Scientist: A histidine stands out on a loop of this target, a translation elongation factor-like protein, or possibly one domain of it. The target sequence is: MAPDQPIGKITHFYSHLGVGIIALTTSLKVGDSIHVKGHTTDFTQEVKSLQLNHQDVNAGKKGDEIGVKLDQKVRHGDTVSLVTA

The starting antibody Fv is: VH: EVQLVQSGAEVKKPGSSVKVSCKASGYTFSKFDYSWVRQAPGQGLEWMGVIRLIFDTINYAQKFQGRVTITADESTSTAYMELSSLRSEDTAVYYCARASERSDTTLDYWGQGTLVTVSS VL: NFMLTQPHSVSESPGKTVTISCTRSSGNIKNFFVQWYQQRPGSAPTTVIYEDLLRPSGVPDRFSGSIDSSSNSASLTISGLKTEDEADYYCQSTDDSGIYFVFGGGTKLTVL

Backbone model:
């Protein structure tokens, strides 16, 4: 399996929305696959939607705090990586 | 420094209303959620509701639906909770609490509490 | 909806370890975050554990949290007990939607 490419860290999880905020260190777009990993967190999912400043966007870039609808709960500090096939 | 300072104690008659204020300082007020939690004498914590300012949503615990109104004034960085049709069972300390910067399920800063006494 | 059940009281001697349980009546506890709050008499609660197992800055590492899926419960463990740990402790979680908060009934910790 190819190594995952780190793209950011989780800074917040909105449980009432199922949305995690990622502080991006590189780009991320709708349709990408991500791997979220921490001490008790380990899952992969497709990015189906992104939000920046409460508005739908198709991509985020380095320095953005991007909202991603997540399949599972995540914790502050969990690492997000781009899954390469 | 993050602070939540609440209005002072109140004595109310049954059937009246009370409005408790919670003034925030030391951070950007409008980026957080504010819950109201009460505690009757010798009893546990009871969640009443939340205003989520980033998302412009308000939710109330079912027990208080129809009697509680939670509002906020962003120009004064103040959250409010109003409880109507007061009964003696509403005698409690009322707390405001801010959701954590890292987690919307965690209440990381609490006001000092406001004692509301309902008696005839 | 659901309840979080805690023992009414626990006691233990200074220097020892105590564990306070918090059992969820419905829904799988692993799917929802659990917070723990400490409340000393006459004071507002303060957070000692958030998101099951994380400590806020300034909370000593002798406070730890854990989840046990088999008993559908969370636990707060306090090791090296100090007299200043004598307080009420509340667990808290959310309902299935993540919108509504629920507190446990609280546990009085006595340090003898």
């Amino acid at each position: 399996m190819a190594p995952d490419q780190p793209i950011g860290k989780i800074t917040h999880f909105y449980s009432h929305l199922g949305v995690g905020i990622i502080a991006l260190t590189t780009s991320l777009k709708v349709g990408d696959s991500i791997h979220v990993k921490g001490h008790t967190t380990d899952f992969t999912q497709e990015v189906k939607s992104l939000q920046l400043n409460h508005q739908d966007v198709n991509a985020g870039k380095k320095g953005d705090e991007i909202g991603v609808k997540l399949d599972q709960k995540v914790r502050h500090g969990d690492t997000v990586s781009l899954v390469t096939a | 420094e993050v602070q939540l300072v609440q209005s002072g104690a109140e004595v109310k008659k049954p059937g009246s209303s009370v409005k408790v204020s919670c003034k925030a300082s030391g951070y950007t007020f409008s980026k957080f959620d504010y819950s109201w939690v009460r505690q009757a004498p010798g009893q546990g914590l009871e969640w009443m509701g939340v205003i989520r300012l980033i998302f412009d949503t308000i939710n109330y615990a079912q027990k208080f639906q129809g009697r509680v109104t939670i509002t906020a004034d962003e120009s004064t960085s103040t959250a409010y909770m109003e409880l109507s049709s007061l009964r003696s069972e509403d005698t409690a300390v009322y707390y405001c609490a801010r959701a954590s910067e890292r987690s919307d399920t965690t209440l990381d800063y609490w006001g000092q509490g406001t004692l509301v006494t309902v008696s005839s | 909806n659901f309840m979080l059940t805690q023992p009414h009281s626990v006691s233990e001697s200074p220097g020892k370890t105590v564990t306070i349980s918090c059992t969820r009546s419905s829904g799988n506890i692993k799917n929802f975050f659990v917070q723990w709050y400490q409340q000393r008499p006459g004071s507002a609660p303060t957070t000692v554990i958030y998101e099951d197992l994380l400590r806020p800055s300034g909370v000593p590492d002798r406070f730890s949290g854990s989840i046990d899926s088999s008993s559908n419960s969370a636990s707060l463990t306090i090791s090296g007990l100090k007299t200043e740990d004598e307080a009420d402790y509340y667990c808290q979680s959310t309902d299935d939607s993540g919108i509504y908060f629920v507190f446990g009934g609280g546990t009085k910790l006595t340090v003898l």

How do they meet?

Colleague: That histidine is target H16, numbering sequentially along each chain. The antibody's heavy chain, HC, covers its loop and the preceding strand, target H12 to Y14. The light chain, LC, mainly faces target K73 and R75. Every structure here is modeled, so each effect on binding is a prediction, not a measurement.

Scientist: What does LC N31→E do in CDR-L1?

Colleague: It is predicted to bind more weakly than the start. The asparagine only grazes target K73, and the glutamate variant cannot be placed reliably, so the contacts do not explain the loss.

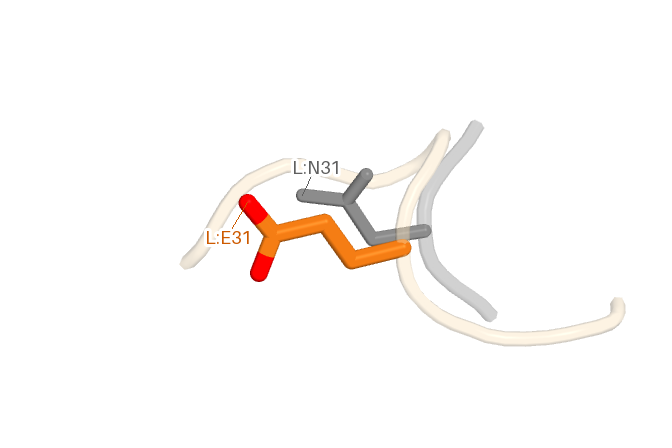
LC N31→E is shown with the old side chain gray and the new one orange; target residues, blue in close-ups, are too distant to appear here. Only one of the repeated predictions is pictured each time, with dashes for its possible hydrogen bonds; a bond that most other predictions lack is treated as absent in the text.

Scientist: And HC R102→H, in CDR-H3?

Colleague: That mutation is predicted to be neutral, so the start remains the incumbent, our best design so far. Arginine has a backbone hydrogen bond to target H12, and both hydrogen-bonds to and rests against target H76. Histidine trades those bonds for one between its backbone and that of target F13, while LC E51 gains contact with target R75. The packing against H76 survives, which may be what matters.

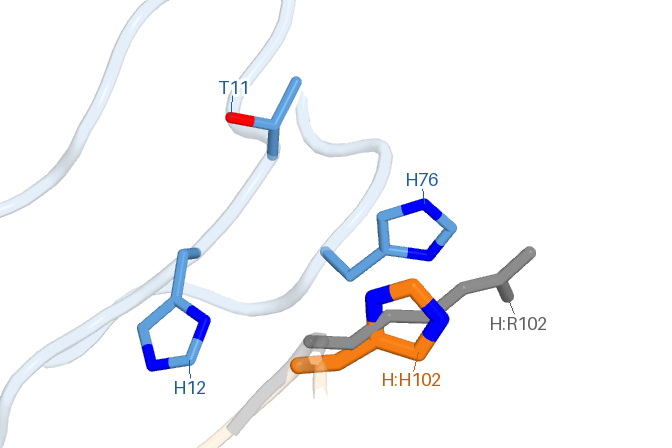
HC R102→H is shown with target T11, H12 and H76.

Scientist: What about HC D104→T, in the same loop?

Colleague: Predicted affinity falls. Aspartate lies against target Y14 and S15 and hydrogen-bonds to both the backbone and side chains of S15 and H16. There is no dependable pose for the threonine variant, but a hydroxyl probably cannot replace a carboxylate that accepts bonds from several directions.

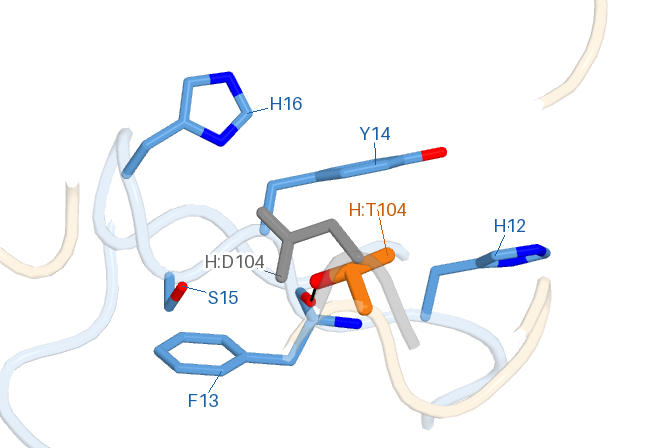
HC D104→T appears beside target H12 through H16.

Scientist: How does HC R52→D fare in CDR-H2?

Colleague: It ranks worse. Arginine lies against target H16, whereas aspartate is much shorter and oppositely charged. Either difference could matter, though the new model is too uncertain to show its contacts.

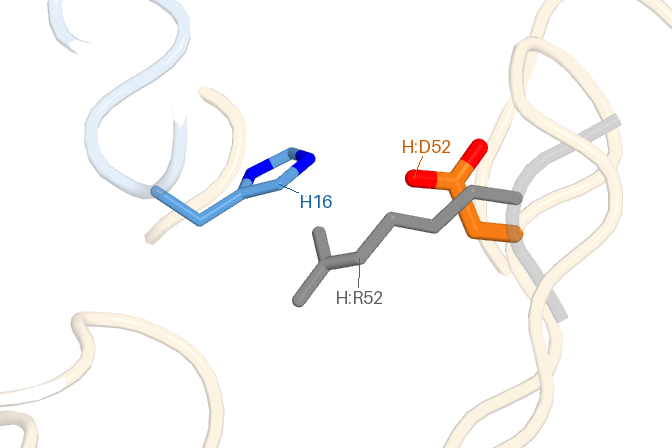
HC R52→D is shown with target H16.

Scientist: Back in CDR-H3, what happens with HC D104→Y?

Colleague: This variant is predicted to bind worse. Its placement is unreliable, but I would infer that a bulky ring cannot reproduce the aspartate's compact hydrogen bonding to target S15 and H16.

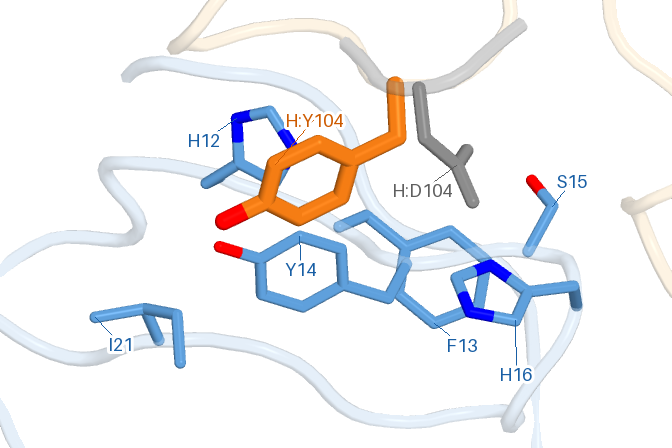
HC D104→Y is laid onto the earlier design's pose, with target H12 through H16 and I21.

Scientist: And HC D104→W?

Colleague: It is predicted to be deleterious, again without a trustworthy pose. Tryptophan's side chain can donate a hydrogen bond but has no oxygen to accept one from the target loop. Since small and large replacements both lose ground, the missing carboxylate is the likeliest common cause.

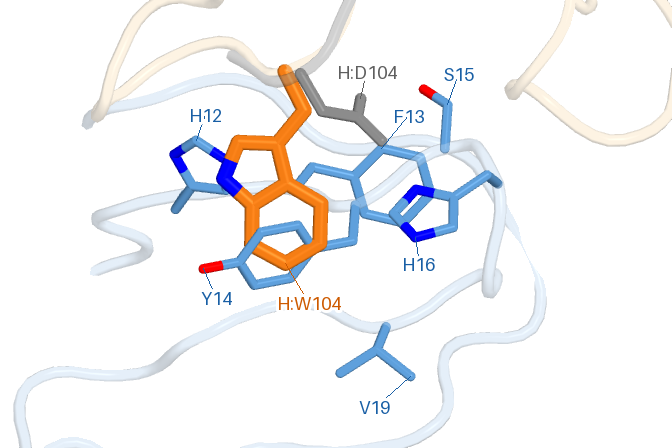
HC D104→W is overlaid on the earlier design's pose, with target H12 through H16 and V19.

Scientist: Next door, what does HC S103→T do?

Colleague: It is predicted to bind more tightly and becomes the incumbent. Serine only brushes target H12, while threonine hydrogen-bonds to the backbone of target F13. HC R102 also gains a backbone-to-backbone bond with F13. Threonine keeps the hydroxyl and adds a methyl group, which may steady CDR-H3 against the target strand.

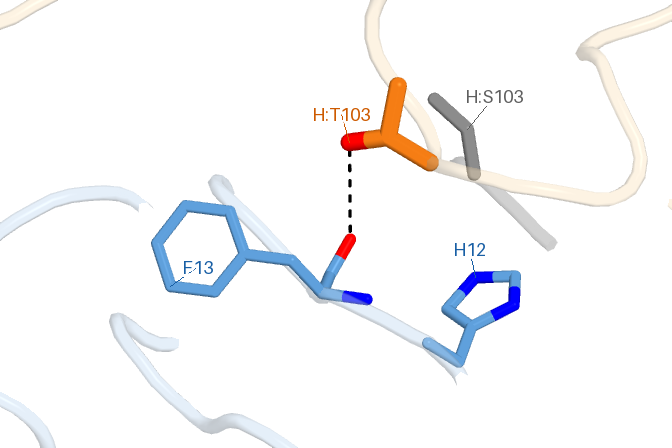
HC S103→T is shown with target H12 and F13.

Scientist: With that threonine carried forward, how about HC R52→L?

Colleague: Predicted affinity falls. Leucine rests against target H16 as arginine does, so the contacts alone give no reason. Arginine's length or charged guanidinium group may supply something that a hydrocarbon lacks.

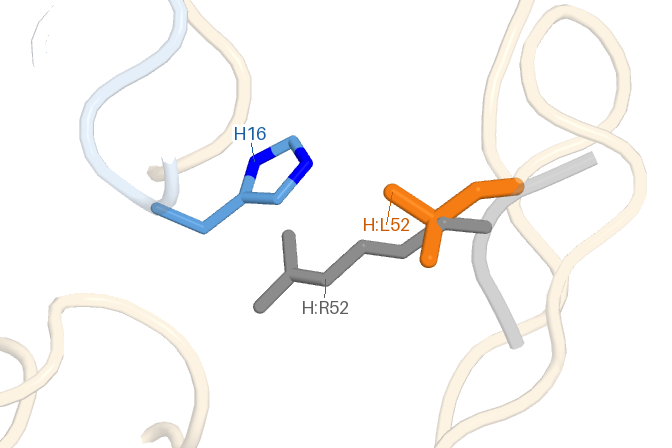
HC R52→L appears beside target H16.

Scientist: What comes of HC T103→V?

Colleague: It ranks worse than the incumbent. Valine loses the hydrogen bond to the target F13 backbone and only skims target H12, F13 and S15. It has nearly threonine's shape, with a methyl in place of the hydroxyl, so the comparison suggests that branching alone is insufficient.

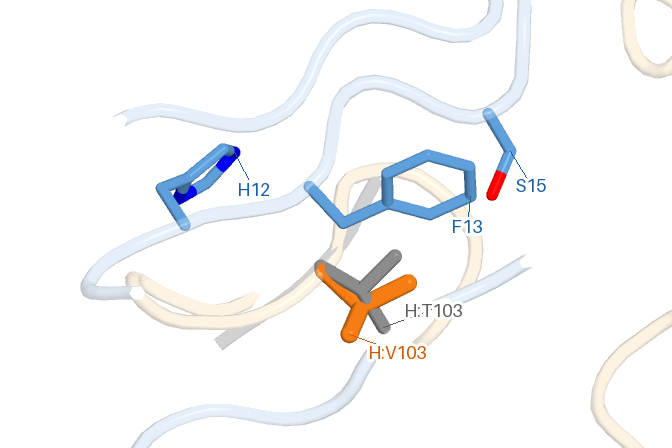
HC T103→V is shown with target H12, F13 and S15.

Scientist: In CDR-L1, what about LC F32→Q?

Colleague: The mutation is predicted to be beneficial and joins HC T103 in the incumbent. Both residues make the same backbone hydrogen bond to target K73, which leaves the gain unexplained. A flexible amide may simply suit these polar surroundings better than a hydrophobic ring.

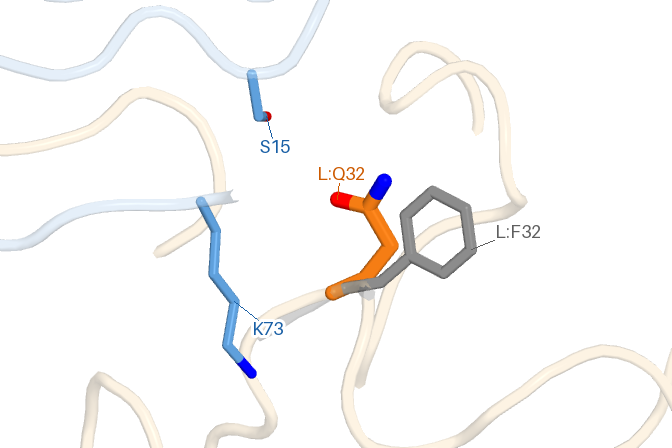
LC F32→Q appears with target S15 and K73.

Scientist: How does LC L53→D fare in CDR-L2?

Colleague: Predicted affinity rises, and this variant takes over as incumbent. Leucine makes only glancing contact with target T40 and R75, whereas aspartate forms a salt bridge with R75. The neighbors adjust: LC D52 loses its own bridge to R75, LC L54 settles against that arginine, and the like-charged HC R102 now lies near it. The new charge pairing and packing plausibly outweigh those costs.

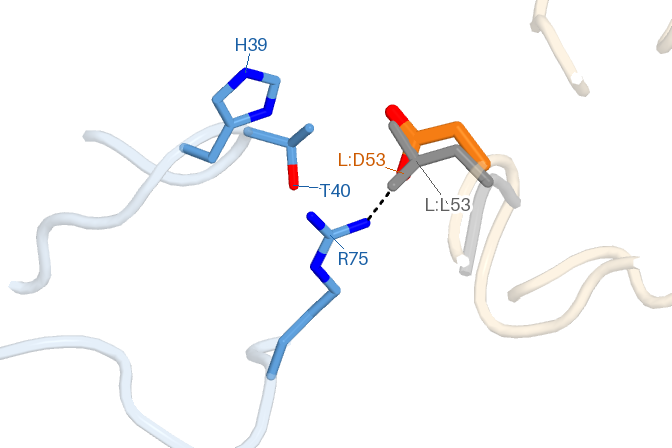
LC L53→D is shown with target H39, T40 and R75.

Scientist: And LC S97→N, in CDR-L3?

Colleague: It ranks about the same, so the incumbent keeps serine. Either residue only just reaches target S15 and H16, consistent with a peripheral position where swapping small polar groups changes little.

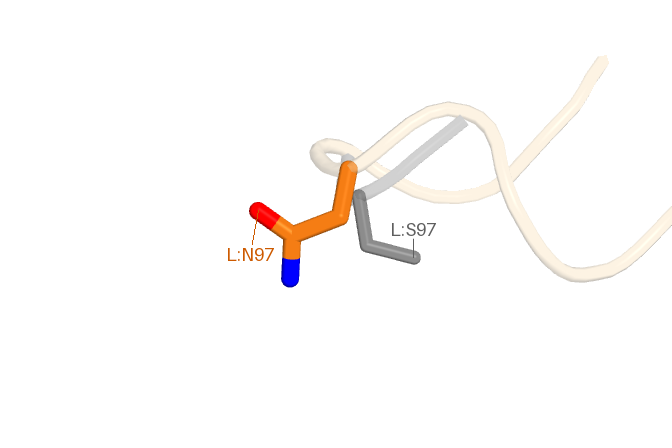
LC S97→N is shown with no target residue near enough to draw.

Scientist: What does LC F33→T do in CDR-L1?

Colleague: It is predicted to bind far more weakly. Phenylalanine lies against target K73 and R75, while threonine retains only a faint touch on K73. Lysine and arginine offer an aromatic ring both hydrocarbon stems and positive charges, and threonine is probably too small to use that surface.

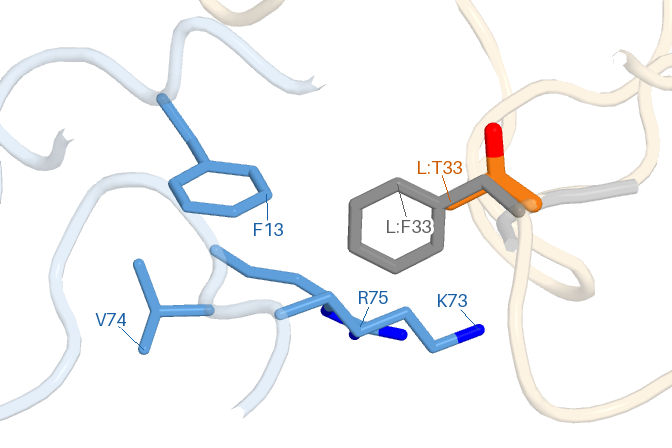
LC F33→T appears with target F13, K73, V74 and R75.

Scientist: What about LC L54→W, in CDR-L2?

Colleague: Predicted affinity falls sharply. Tryptophan keeps leucine's contact with target R75, and LC F33 gains one with target V74, but LC E51 loses its backbone hydrogen bond to R75. The larger ring may disturb how this loop fits around the arginine.

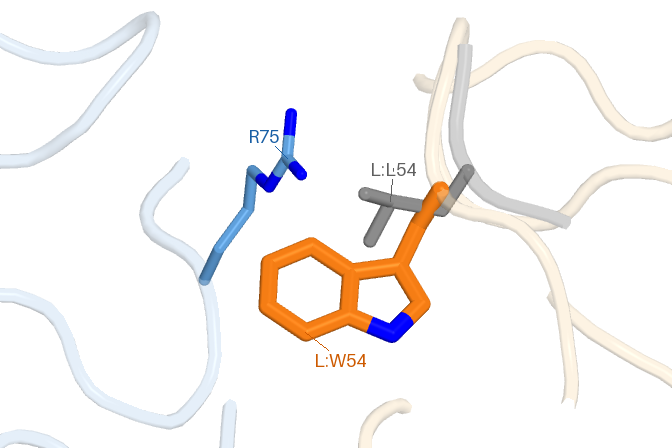
LC L54→W is shown with target R75.

Scientist: Returning to CDR-H2, how does HC R52→Q compare?

Colleague: It ranks far worse. Glutamine preserves the packing against target H16 and even adds a hydrogen bond to it, so the contacts do not account for the drop. Acidic, hydrophobic and neutral polar replacements all trail arginine, suggesting that its reach or positive charge matters.

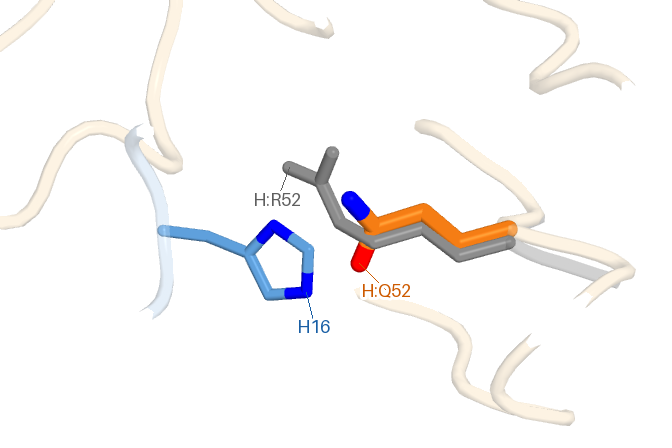
HC R52→Q appears beside target H16.

Scientist: And HC R102→S, in CDR-H3?

Colleague: This one is predicted to bind worse. Serine keeps the backbone pairing with target F13 and removes the like charge near target R75, but no longer rests against target H76. Target S15 also gains a hydrogen bond from HC D104 and loses one that it has with LC Q32 in the incumbent. Since histidine keeps the H76 contact and is predicted to be neutral, that packing seems more important than charge.

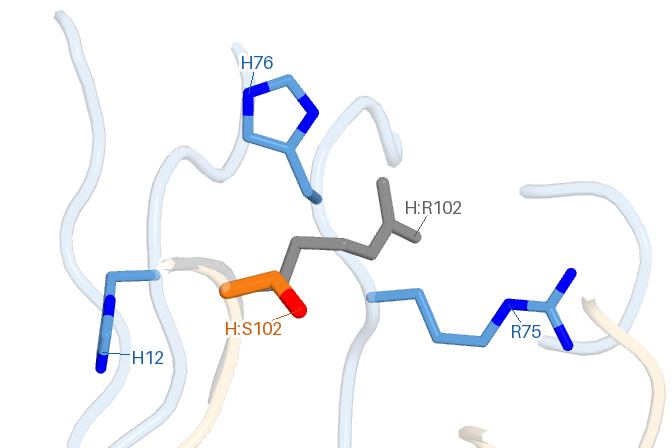
HC R102→S is shown with target H12, R75 and H76.

Scientist: What happens with HC T103→L?

Colleague: It is predicted to be strongly deleterious. The incumbent's threonine nestles against target F13 and bonds to its backbone, while leucine merely grazes target F13 and S15. Elsewhere, HC D104 replaces LC Q32 in bonding to S15, LC F33 reaches target V74, and HC R102 no longer sits close to target R75. As with valine, the missing hydroxyl is a likely cause, perhaps compounded by extra bulk.

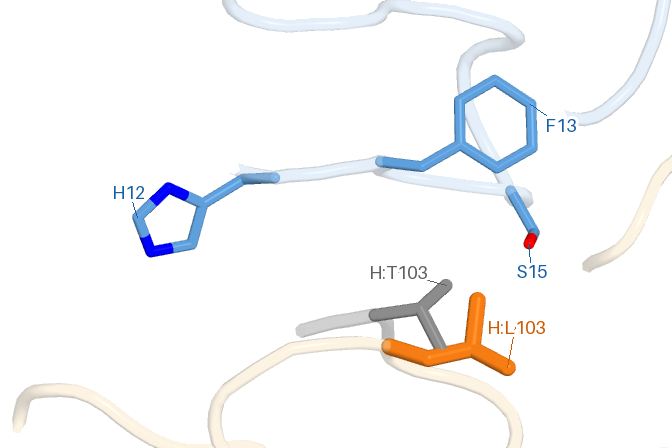
HC T103→L appears with target H12, F13 and S15.

Scientist: Which design is best overall?

Colleague: The incumbent carrying HC S103→T, LC F32→Q and LC L53→D. It is predicted to bind far better than the start, and its interface is modeled with confidence. Its sequence is: VH: EVQLVQSGAEVKKPGSSVKVSCKASGYTFSKFDYSWVRQAPGQGLEWMGVIRLIFDTINYAQKFQGRVTITADESTSTAYMELSSLRSEDTAVYYCARASERTDTTLDYWGQGTLVTVSS VL: NFMLTQPHSVSESPGKTVTISCTRSSGNIKNQFVQWYQQRPGSAPTTVIYEDDLRPSGVPDRFSGSIDSSSNSASLTISGLKTEDEADYYCQSTDDSGIYFVFGGGTKLTVL

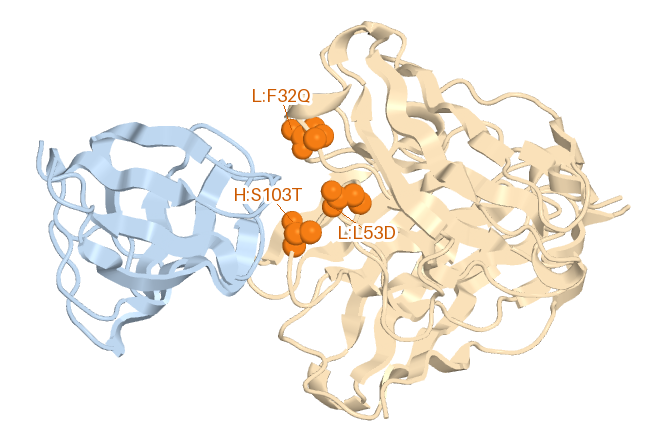
The whole final complex shows the target in pale blue and the binder in pale orange, with side chains that differ from the start as orange spheres.

Scientist: So what does this target want from a binder?

Colleague: Along target F13 to H16, the predictions favor compact polar side chains that bond to the backbone: threonine at HC 103 and aspartate at HC 104. HC 102 seems to need enough reach to meet target H76, as arginine and histidine have. Arginine is preferred at HC 52, against target H16. HC F55 and LC I99 also pack there, although no variant tests them.

Around target K73 and R75, the predictions favor an aromatic ring at LC 33, acidic partners at LC 52 and 53, and leucine at LC 54. Glutamine is preferred to phenylalanine at LC 32, where it bonds to target S15 in the final model. The changes to avoid, on these predictions, are removing the hydroxyl at HC 103 or the carboxylate at HC 104, replacing HC R52, cutting HC 102 or LC 33 down to a small side chain, and putting glutamate at LC 31 or tryptophan at LC 54.